# Changing a minibinder against a phage neck terminator protein

The starting design is a 90-residue minibinder modelled against a phage neck terminator protein from Sutterellaceae.

Target sequence: MAAVVDLTQAQIFSAVEQFLLNFSTPPLTRDGLHVIPGNVNDQSLPADGGDFCIYTPLLMSRRGTNAEDWNTAPAEAVNYDEYVETVWQIDCFSRSMVSAQQLATTFELIARSEAGVSFFKPLSVDCLFAENLRNLSFVLDSKKYVSRWSLELHLGFWKQIQVSFDFFTSVNVNVVNVDVSFPPT

Starting design: SSMLMNIDAIDEEGDEYEISILAEPLPSDDPRKQQTRVAVIGLRFNGKEVPRRSPIEEEIPASEYVFGLGDVLQRLIKRALQAVRDYLAQ

Folding the sequences together gives this model.
Amino acid sequence: MAAVVDLTQAQIFSAVEQFLLNFSTPPLTRDGLHVIPGNVNDQSLPADGGDFCIYTPLLMSRRGTNAEDWNTAPAEAVNYDEYVETVWQIDCFSRSMVSAQQLATTFELIARSEAGVSFFKPLSVDCLFAENLRNLSFVLDSKKYVSRWSLELHLGFWKQIQVSFDFFTSVNVNVVNVDVSFPPT
Amino acid sequence: SSMLMNIDAIDEEGDEYEISILAEPLPSDDPRKQQTRVAVIGLRFNGKEVPRRSPIEEEIPASEYVFGLGDVLQRLIKRALQAVRDYLAQ
Repeated sequence: MAAVVDLTQAQIFSAVEQFLLNFSTPPLTRDGLHVIPGNVNDQSLPADGGDFCIYTPLLMSRRGTNAEDWNTAPAEAVNYDEYVETVWQIDCFSRSMVSAQQLATTFELIARSEAGVSFFKPLSVDCLFAENLRNLSFVLDSKKYVSRWSLELHLGFWKQIQVSFDFFTSVNVNVVNVDVSFPPT
Repeated sequence: SSMLMNIDAIDEEGDEYEISILAEPLPSDDPRKQQTRVAVIGLRFNGKEVPRRSPIEEEIPASEYVFGLGDVLQRLIKRALQAVRDYLAQ
């Protein structure tokens, strides 16, 4: 088994942010205000009215392996390495209908290509695929048209789960994952 | 998708514990606000069901499910062990 990097939340959020900054067409401003995590309430929009993207973690799937037996002391902690498959909603916003679509389409194209794979690989992230490119444009309260295009970016990475069993002298843990898509055929 | 964790453990006195923890997504119209329920659904001590005065569970967001699941599991296991101690103290 190759060494497994245990990604932190900050590292995966940064990887998504850097992907969007690196492949944005037209280019997004690199100021922390034009590529924004979607888990922030009451987000201020960029004052310059420029194009921006919001990235939001949506869904996590864990692909657990059969539990390994932990029969021996010390049972201070059991470490599980699980592969995590995550889905990221990428929302692209613009006052120009062309720019938001171009941003989203480009991200989808790159994520499905070798360029996306090569970008994420040094970060210990697998670029699995992108899907569900959609036009979600809408009219704001005062009749302002907002161009919004979205896609779902599927990323995978390894995560260590650590649980302490220091009360016990012997532990066996079995993990079963139930996936609606069933295990790989 | 749901995850079921089954824990079979033995303490220094040779007593046997069975703890089952289920993590399941809760229904949501907005995937961005998806929550996951993580709950102890089975708890036995030496083969006997241990009653729980209240549910041993947490509802957590996607970020905590991915990045803090170990801590969540740890908290639930500790609460399960406390339920066993309370049961034995009766």

The binder's first strand runs alongside target residues T169 to V178, with backbone hydrogen bonds from binder S2, L4, N6, D8 and I10. Between these, binder M3, M5, I7, A9 and D11 rest on the target's V175, V173, V171, F168, F167 and F165. Y17, from the binder's second strand, also meets the F167/F168 pair.

The binder's helix supplies another surface. Its early turns, from A62 to L69, lie on a target patch that includes M60, R62, F157 and I12, while its later turns follow the target from V163 to F168. Binder loop residues P31 and R32 reach target L58.

All structures and effects described here come from computation, not from experiment. Each round changes the running best, which at first is the starting design.

## Round 1: M3→H/A9→D

M3→H/A9→D leaves the binder's predicted hold on the target far looser than that of the running best. Both positions are in the binder's first strand, where M3 lies against target V175 and A9 against target F168 and V171. The variant has no reliable pose, so its contacts cannot be read.

Both changes bring polar groups to a greasy surface. Aspartate in particular is costly to strip of water and forms strands poorly, though either change could be responsible. Neither is kept.

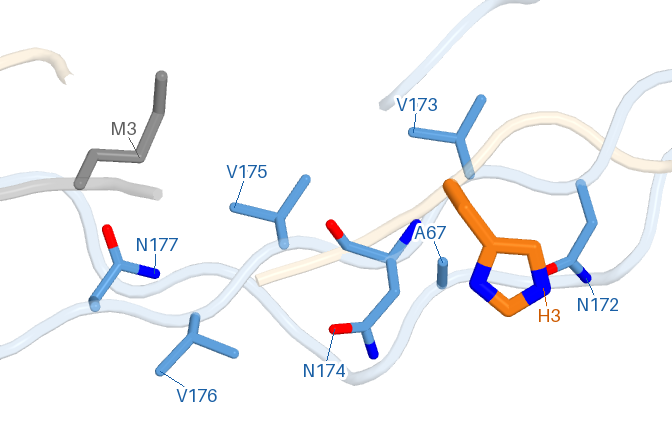
M3→H near target V173 to N177, with the variant laid onto the earlier design's pose; the old side chain is gray, the new one orange and the target's residues blue. Each close-up shows one of several predicted models, with close polar atoms joined by dashes; only those that persist from model to model count as bonds in the text.

## Round 2: L69→Q/Q74→R

The predicted outcome for L69→Q/Q74→R is a large loss of affinity. In the binder's helix, L69 leans on target R62, and Q74 touches target S164 and hydrogen bonds to its backbone. No trustworthy placement emerges for the variant.

Glutamine at 69 gives up hydrophobic surface, and the longer, charged arginine at 74 may not reproduce the backbone bond. The two possibilities cannot be separated, and the starting design stays.

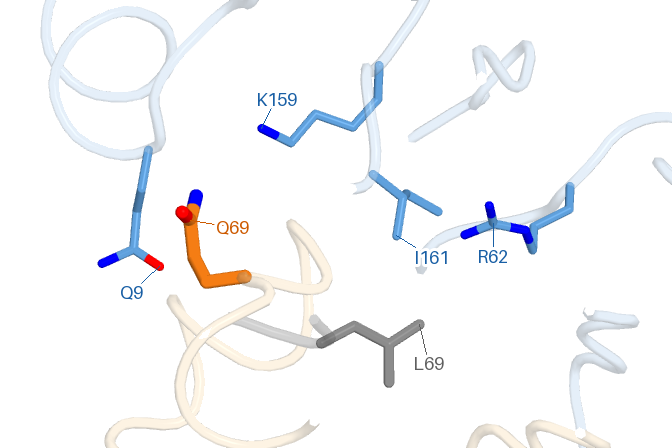
L69→Q with target Q9, R62, K159 and I161.

## Round 3: D11→S/Y17→L

D11→S/Y17→L appears, in the model, to impair binding severely. Binder D11 in the first strand and Y17 in the second both contact target F167, and Y17 also covers F168. The variant's position on the target is too uncertain to describe.

Serine is shorter than aspartate, and leucine lacks tyrosine's flat ring, so together they may leave these phenylalanines poorly covered. Both changes are dropped.

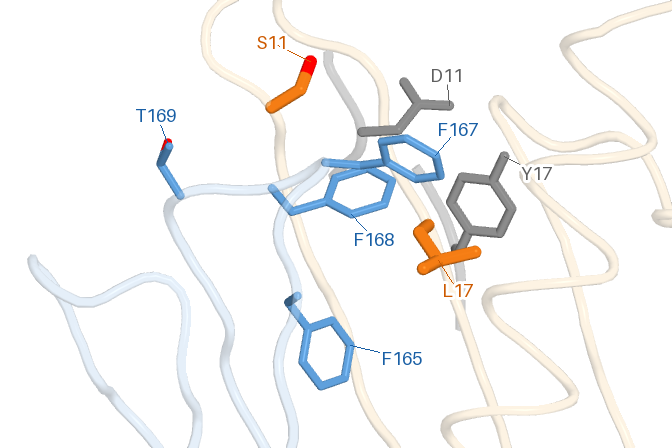
D11→S/Y17→L with target F165, F167, F168 and T169.

## Round 4: S1→N/Y17→F

S1→N/Y17→F is expected to leave binding about as it is. At the binder's N-terminus, S1 touches target D179, whereas N1 only grazes that residue and its surroundings. Binder F17 meets target F167 and F168 just as the tyrosine does.

This suggests that the ring at 17 does the work and the hydroxyl is dispensable. With no clear gain, the running best stands.

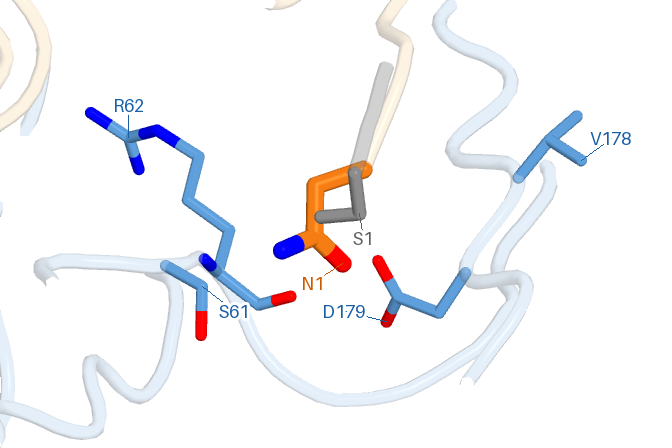
S1→N with target S61, R62, V178 and D179.

## Round 5: M3→F/L4→Y

Relative to the running best, M3→F/L4→Y does not appreciably alter the predicted association. In the binder's first strand, F3 takes over methionine's contact with target V175, and Y4 keeps the backbone bond to target V176. Binder A62 loses touch with target M60, at no evident net cost.

This end of the strand seems to accept large aromatic side chains, plausibly because position 3 stays hydrophobic and position 4 binds through its main chain. The changes are not carried forward.

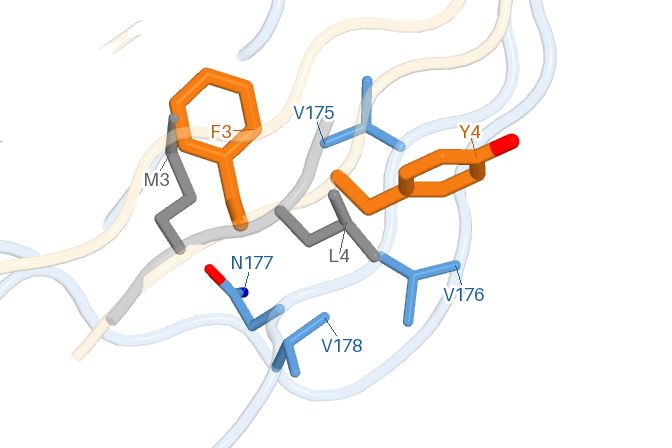
M3→F/L4→Y with target V175, V176, N177 and V178.

## Round 6: M5→F/F67→V

Carrying M5→F/F67→V, the binder is predicted to be greatly impaired in binding. M5, in the binder's first strand, sits on target V173 and V175. F67, in its helix, fills a site lined by target T8, Q9, I12, F157 and K159. The variant settles into no dependable pose.

Valine is probably too small to span that site, and it is a poor helix former. A rigid ring at 5 might also fit worse than flexible methionine. Neither change is kept.

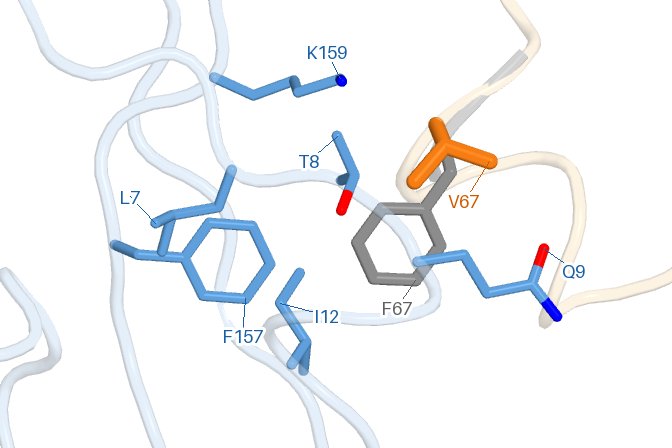
F67→V with target L7, T8, Q9, I12, F157 and K159.

## Round 7: N6→L/Q34→W

N6→L/Q34→W loosens the modelled hold on the target compared with the running best. Binder L6 preserves the first strand's backbone bond to target N174. In the binder's loop, Q34 only brushes target L58, while W34 rests on L59. Binder A62 loses target M60.

The contacts do not explain the decline well. Leucine may be a poorer neighbour for the polar N174, or the bulky tryptophan may disturb the loop. The starting design remains.

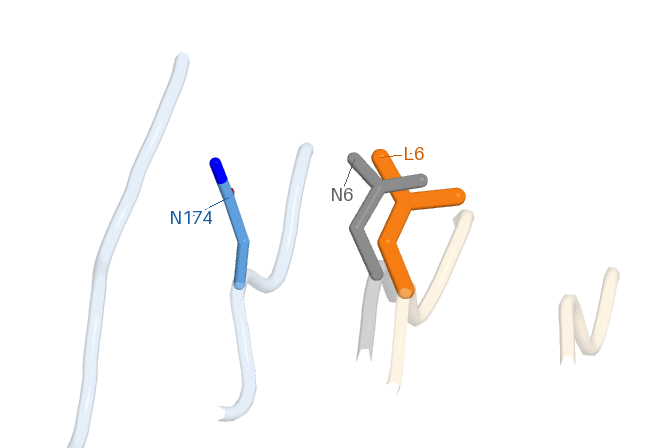
N6→L beside target N174.

## Round 8: F67→Y/L69→E

For F67→Y/L69→E, the prediction is a loss of affinity. In the binder's helix, Y67 keeps phenylalanine's contacts with target T8, Q9, I12 and F157 but loses K159. Binder E69 contacts target I161 in place of R62 and comes close to target E82, another negative charge.

Elsewhere, binder L22 gains target F182 and binder R32 bonds to the backbone of target G38, while binder A62 loses target M60. Repulsion at 69 is a plausible cause of the decline, although the added hydroxyl at 67 may contribute. The pair is discarded.

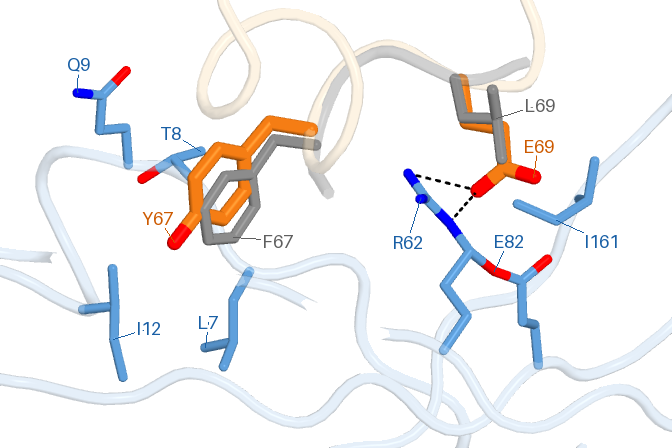
F67→Y/L69→E with target T8, Q9, I12, R62, E82 and I161.

## Round 9: E12→Q/V66→Q

E12→Q/V66→Q appears from the prediction to impair binding. Binder loop residue 12 touches target T169 both before and after. In the binder's helix, V66 contacts target M60, V84 and F157 and bonds through its backbone to R62, but Q66 retains only M60. Binder A62 also loses target M60, and binder Y65 loses target R62.

The disturbance centres on the helix, suggesting that a long polar side chain at 66 suits this hydrophobic patch poorly. That change is not tested alone, and neither is retained.

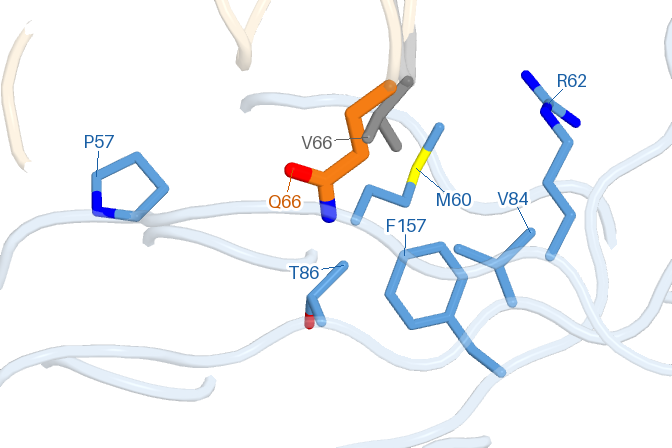
V66→Q with target M60, R62, V84 and F157.

## Round 10: N6→T/Y65→Q

N6→T/Y65→Q is expected to weaken binding. Binder T6 maintains the strand's backbone bond with target N174. In the binder's helix, Y65 lies across target M60 and R62, whereas Q65 makes only faint contact with R62. Binder A62 again loses target M60.

An aromatic ring offers a broad face to methionine and arginine that glutamine cannot match, which may account for the loss. However, both variants that replace N6 fare worse, so that position may matter too. The running best is unchanged.

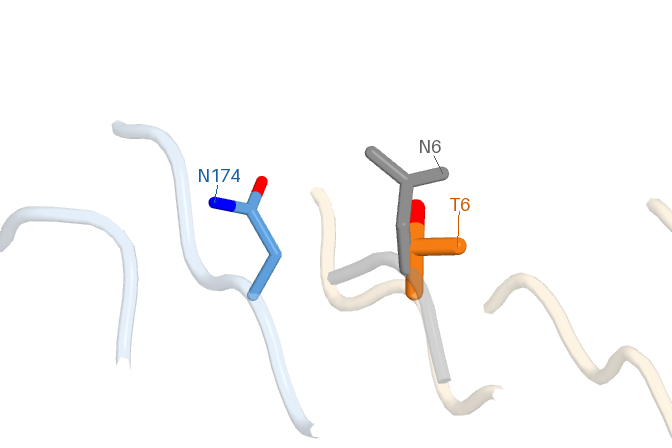
N6→T beside target N174.

## Round 11: L4→I/L69→V

Against the running best, L4→I/L69→V weakens the computed association. Binder I4 keeps the strand's backbone bond to target V176 and adds contact with V178. In the helix, binder V69 touches target I161 instead of R62, and nearby binder F67 loses target K159.

The strand looks intact, so suspicion falls on the shorter, beta-branched valine in the helix. Every replacement of L69 so far accompanies a decline, though always with a second change. Both leucines stay.

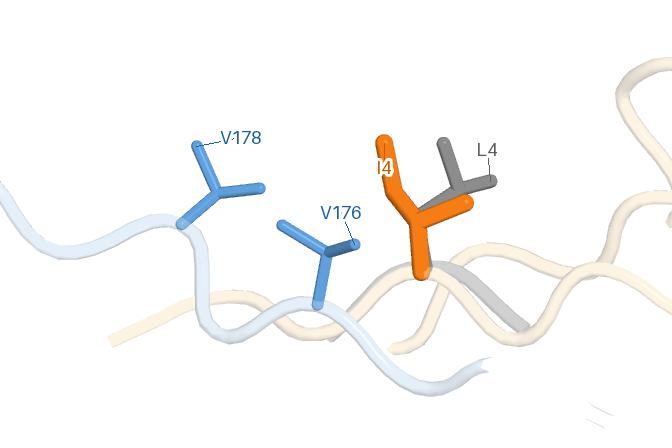
L4→I with target V176 and V178.

## Round 12: V66→A/F67→W

With V66→A/F67→W, the binder is improved in predicted binding over the running best. In the binder's helix, W67 keeps all of phenylalanine's partners, adds target M60 and hydrogen bonds to the backbone of target L7. Binder A66 keeps target M60 and gains K159, giving up V84, F157 and the bond to R62.

Binder A62 trades its packing on target M60 for a backbone-to-backbone bond, and binder L4 now rests on target V176 and V178. Binder P31 loses target L58, and binder Y65 loses target R62.

Tryptophan offers a larger ring and a hydrogen bond donor, and the small, helix-friendly alanine may make room for it. The credit belongs to the pair, which becomes the running best.

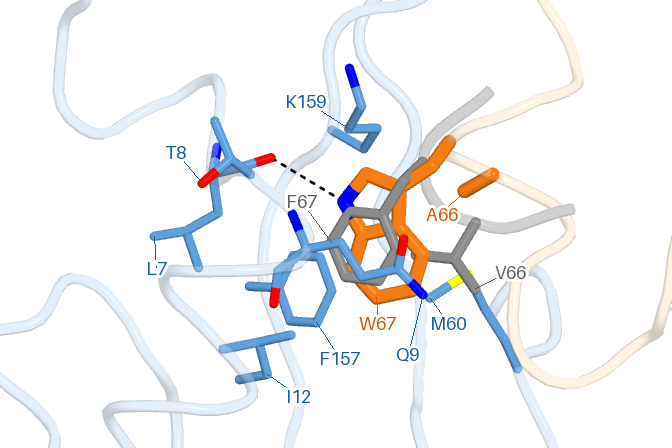
V66→A/F67→W with target L7, T8, Q9, I12, M60, F157 and K159.

## Round 13: E12→D/G68→V

E12→D/G68→V makes the predicted hold tighter than that of the running best. In the binder's loop, the shorter D12 only skims target T169, which E12 contacts more fully. Binder helix position 68 has no consistent target contact as either glycine or valine.

The contacts do not explain this gain. Replacing a flexible glycine might steady the helix next to W67, but that is conjecture. Both changes are carried forward.

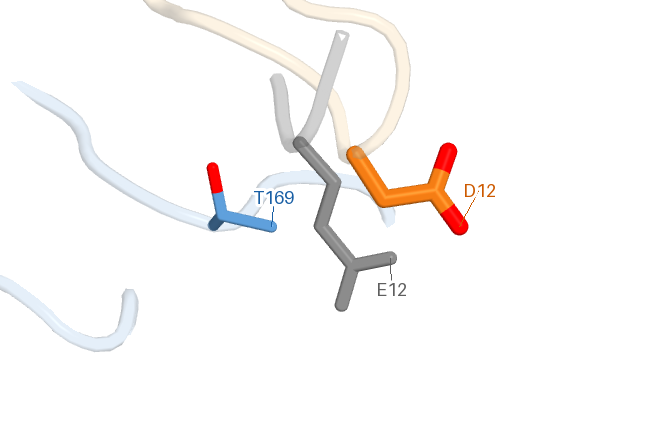
E12→D beside target T169.

## Round 14: S2→A

The predicted outcome of S2→A is essentially no change in affinity. At the start of the binder's first strand, alanine keeps both the backbone bond and the packing with target V178. Binder S63 loses target L58 without a clear penalty.

The serine hydroxyl seems unnecessary, as fits a position that pairs through its main chain. S2 is left in place.

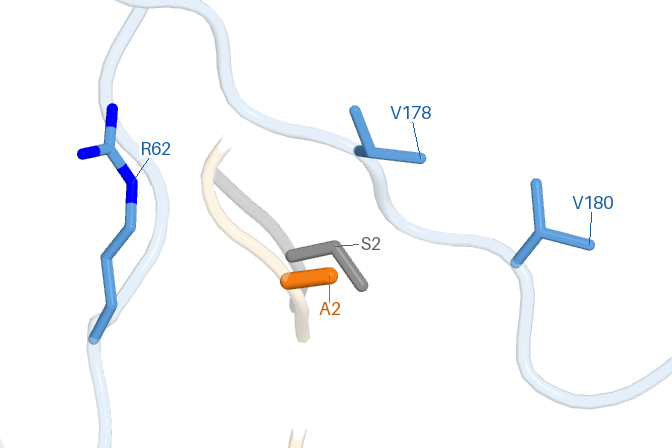
S2→A with target R62, V178 and V180.

## Round 15: D12→N

D12→N appears to have no real effect on modelled binding. Both side chains in this binder loop make only glancing contact with target T169, and binder A66 picks up target V84.

The negative charge at 12 therefore seems unimportant, and is unlikely to underlie the gain in round 13. The running best keeps D12.

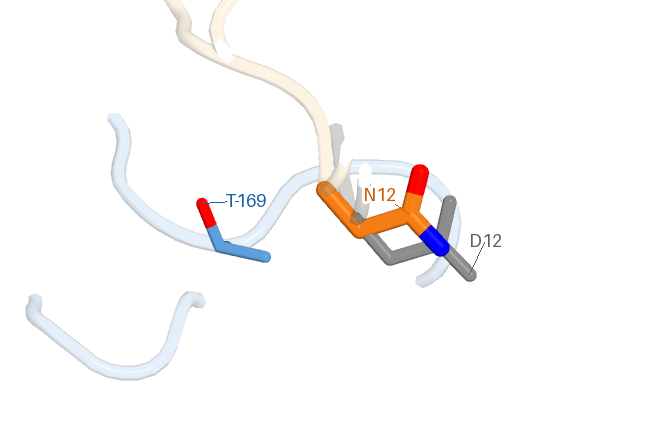
D12→N beside target T169.

## Round 16: R32→F

R32→F is expected to improve binding. In the running best, binder loop residue R32 rests on target L58 but lies close to the like-charged target R148. F32 removes that pairing and spreads over target T56, L58 and Q89. Binder Y65 also gains target S61 and R62, and binder W67 packs against target L7.

As a lone change, this one earns the credit. Relief of repulsion and better coverage of the surface around L58 probably both help. The variant becomes the running best.

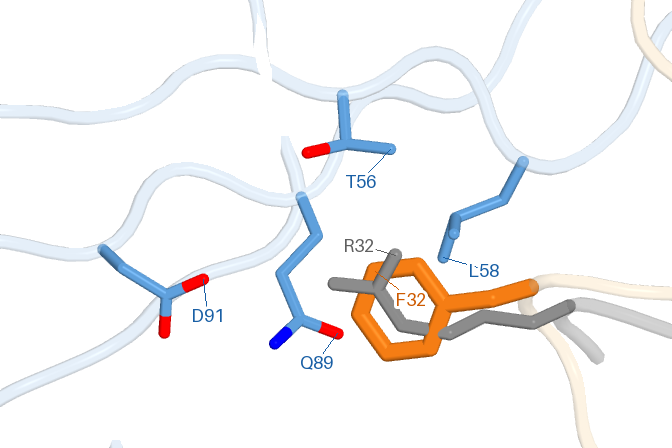
R32→F with target T56, L58, Q89 and D91.

## Round 17: Y65→R

Relative to the running best, Y65→R sharply weakens the predicted association. In the binder's helix, Y65 contacts target M60, S61, R62 and E82, and hydrogen bonds to E82. R65 forms a salt bridge with E82, but loses M60 and S61 and puts its positive charge against target R62.

Binder A62 loses its backbone bond to target M60 and its contact with L59, and binder N6 loses a hydrogen bond to target N174. Binder M3, I7 and I10 gain contacts, to no avail. The salt bridge evidently cannot offset the lost ring and the likely repulsion, in keeping with the decline seen with Q65 in round 10. Y65 stays.

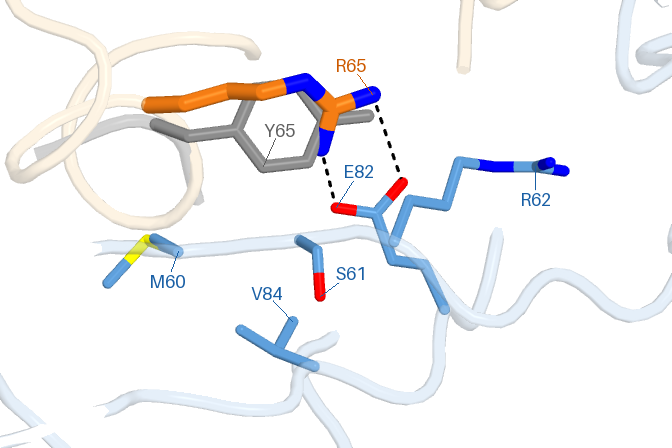
Y65→R with target M60, S61, R62, E82 and V84.

## The best design

The overall best comes from round 16 and carries E12→D/R32→F/V66→A/F67→W/G68→V. It is predicted to bind far better than the starting design, with a confidently modelled interface.

Final design: SSMLMNIDAIDDEGDEYEISILAEPLPSDDPFKQQTRVAVIGLRFNGKEVPRRSPIEEEIPASEYAWVLGDVLQRLIKRALQAVRDYLAQ

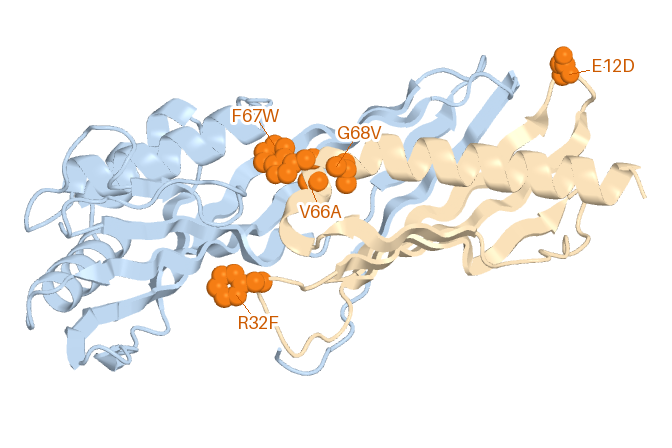
The whole final complex, with the target pale blue, the binder pale orange and the side chains that differ from the start as orange spheres.

## What this target wants from a binder

The predictions favor a binder strand that pairs with target T169 to V178 through the backbone of positions 2, 4, 6, 8 and 10. Small or hydrophobic side chains at binder 3, 5, 7 and 9 cover the adjoining valines and phenylalanines. An aromatic ring at binder 17, supported by D11 and L81, suits target F167 and F168. Binder positions 1, 2 and 12 tolerate modest changes, and 3 and 4 accept aromatics.

On the binder's helix, they favor tryptophan at 67 paired with alanine at 66, filling the site between target I12, M60, F157 and K159. Tyrosine at 65 suits target M60, R62 and E82. Binder L69, L73, Q74 and I77 follow the target from I161 to F165 and are best kept. Binder V68 arrives with D12 in a gain that remains unexplained. In the loop, phenylalanine at binder 32 suits the surface around target L58.

The predictions argue against losing the ring at binder 65 and against positive charges beside target R62 or R148. Less certainly, since the changes come in pairs, they disfavor a negative charge at binder 69 near target E82, polar residues at 3, 9 or 66, replacing N6, and giving up the rings at 17 or 67.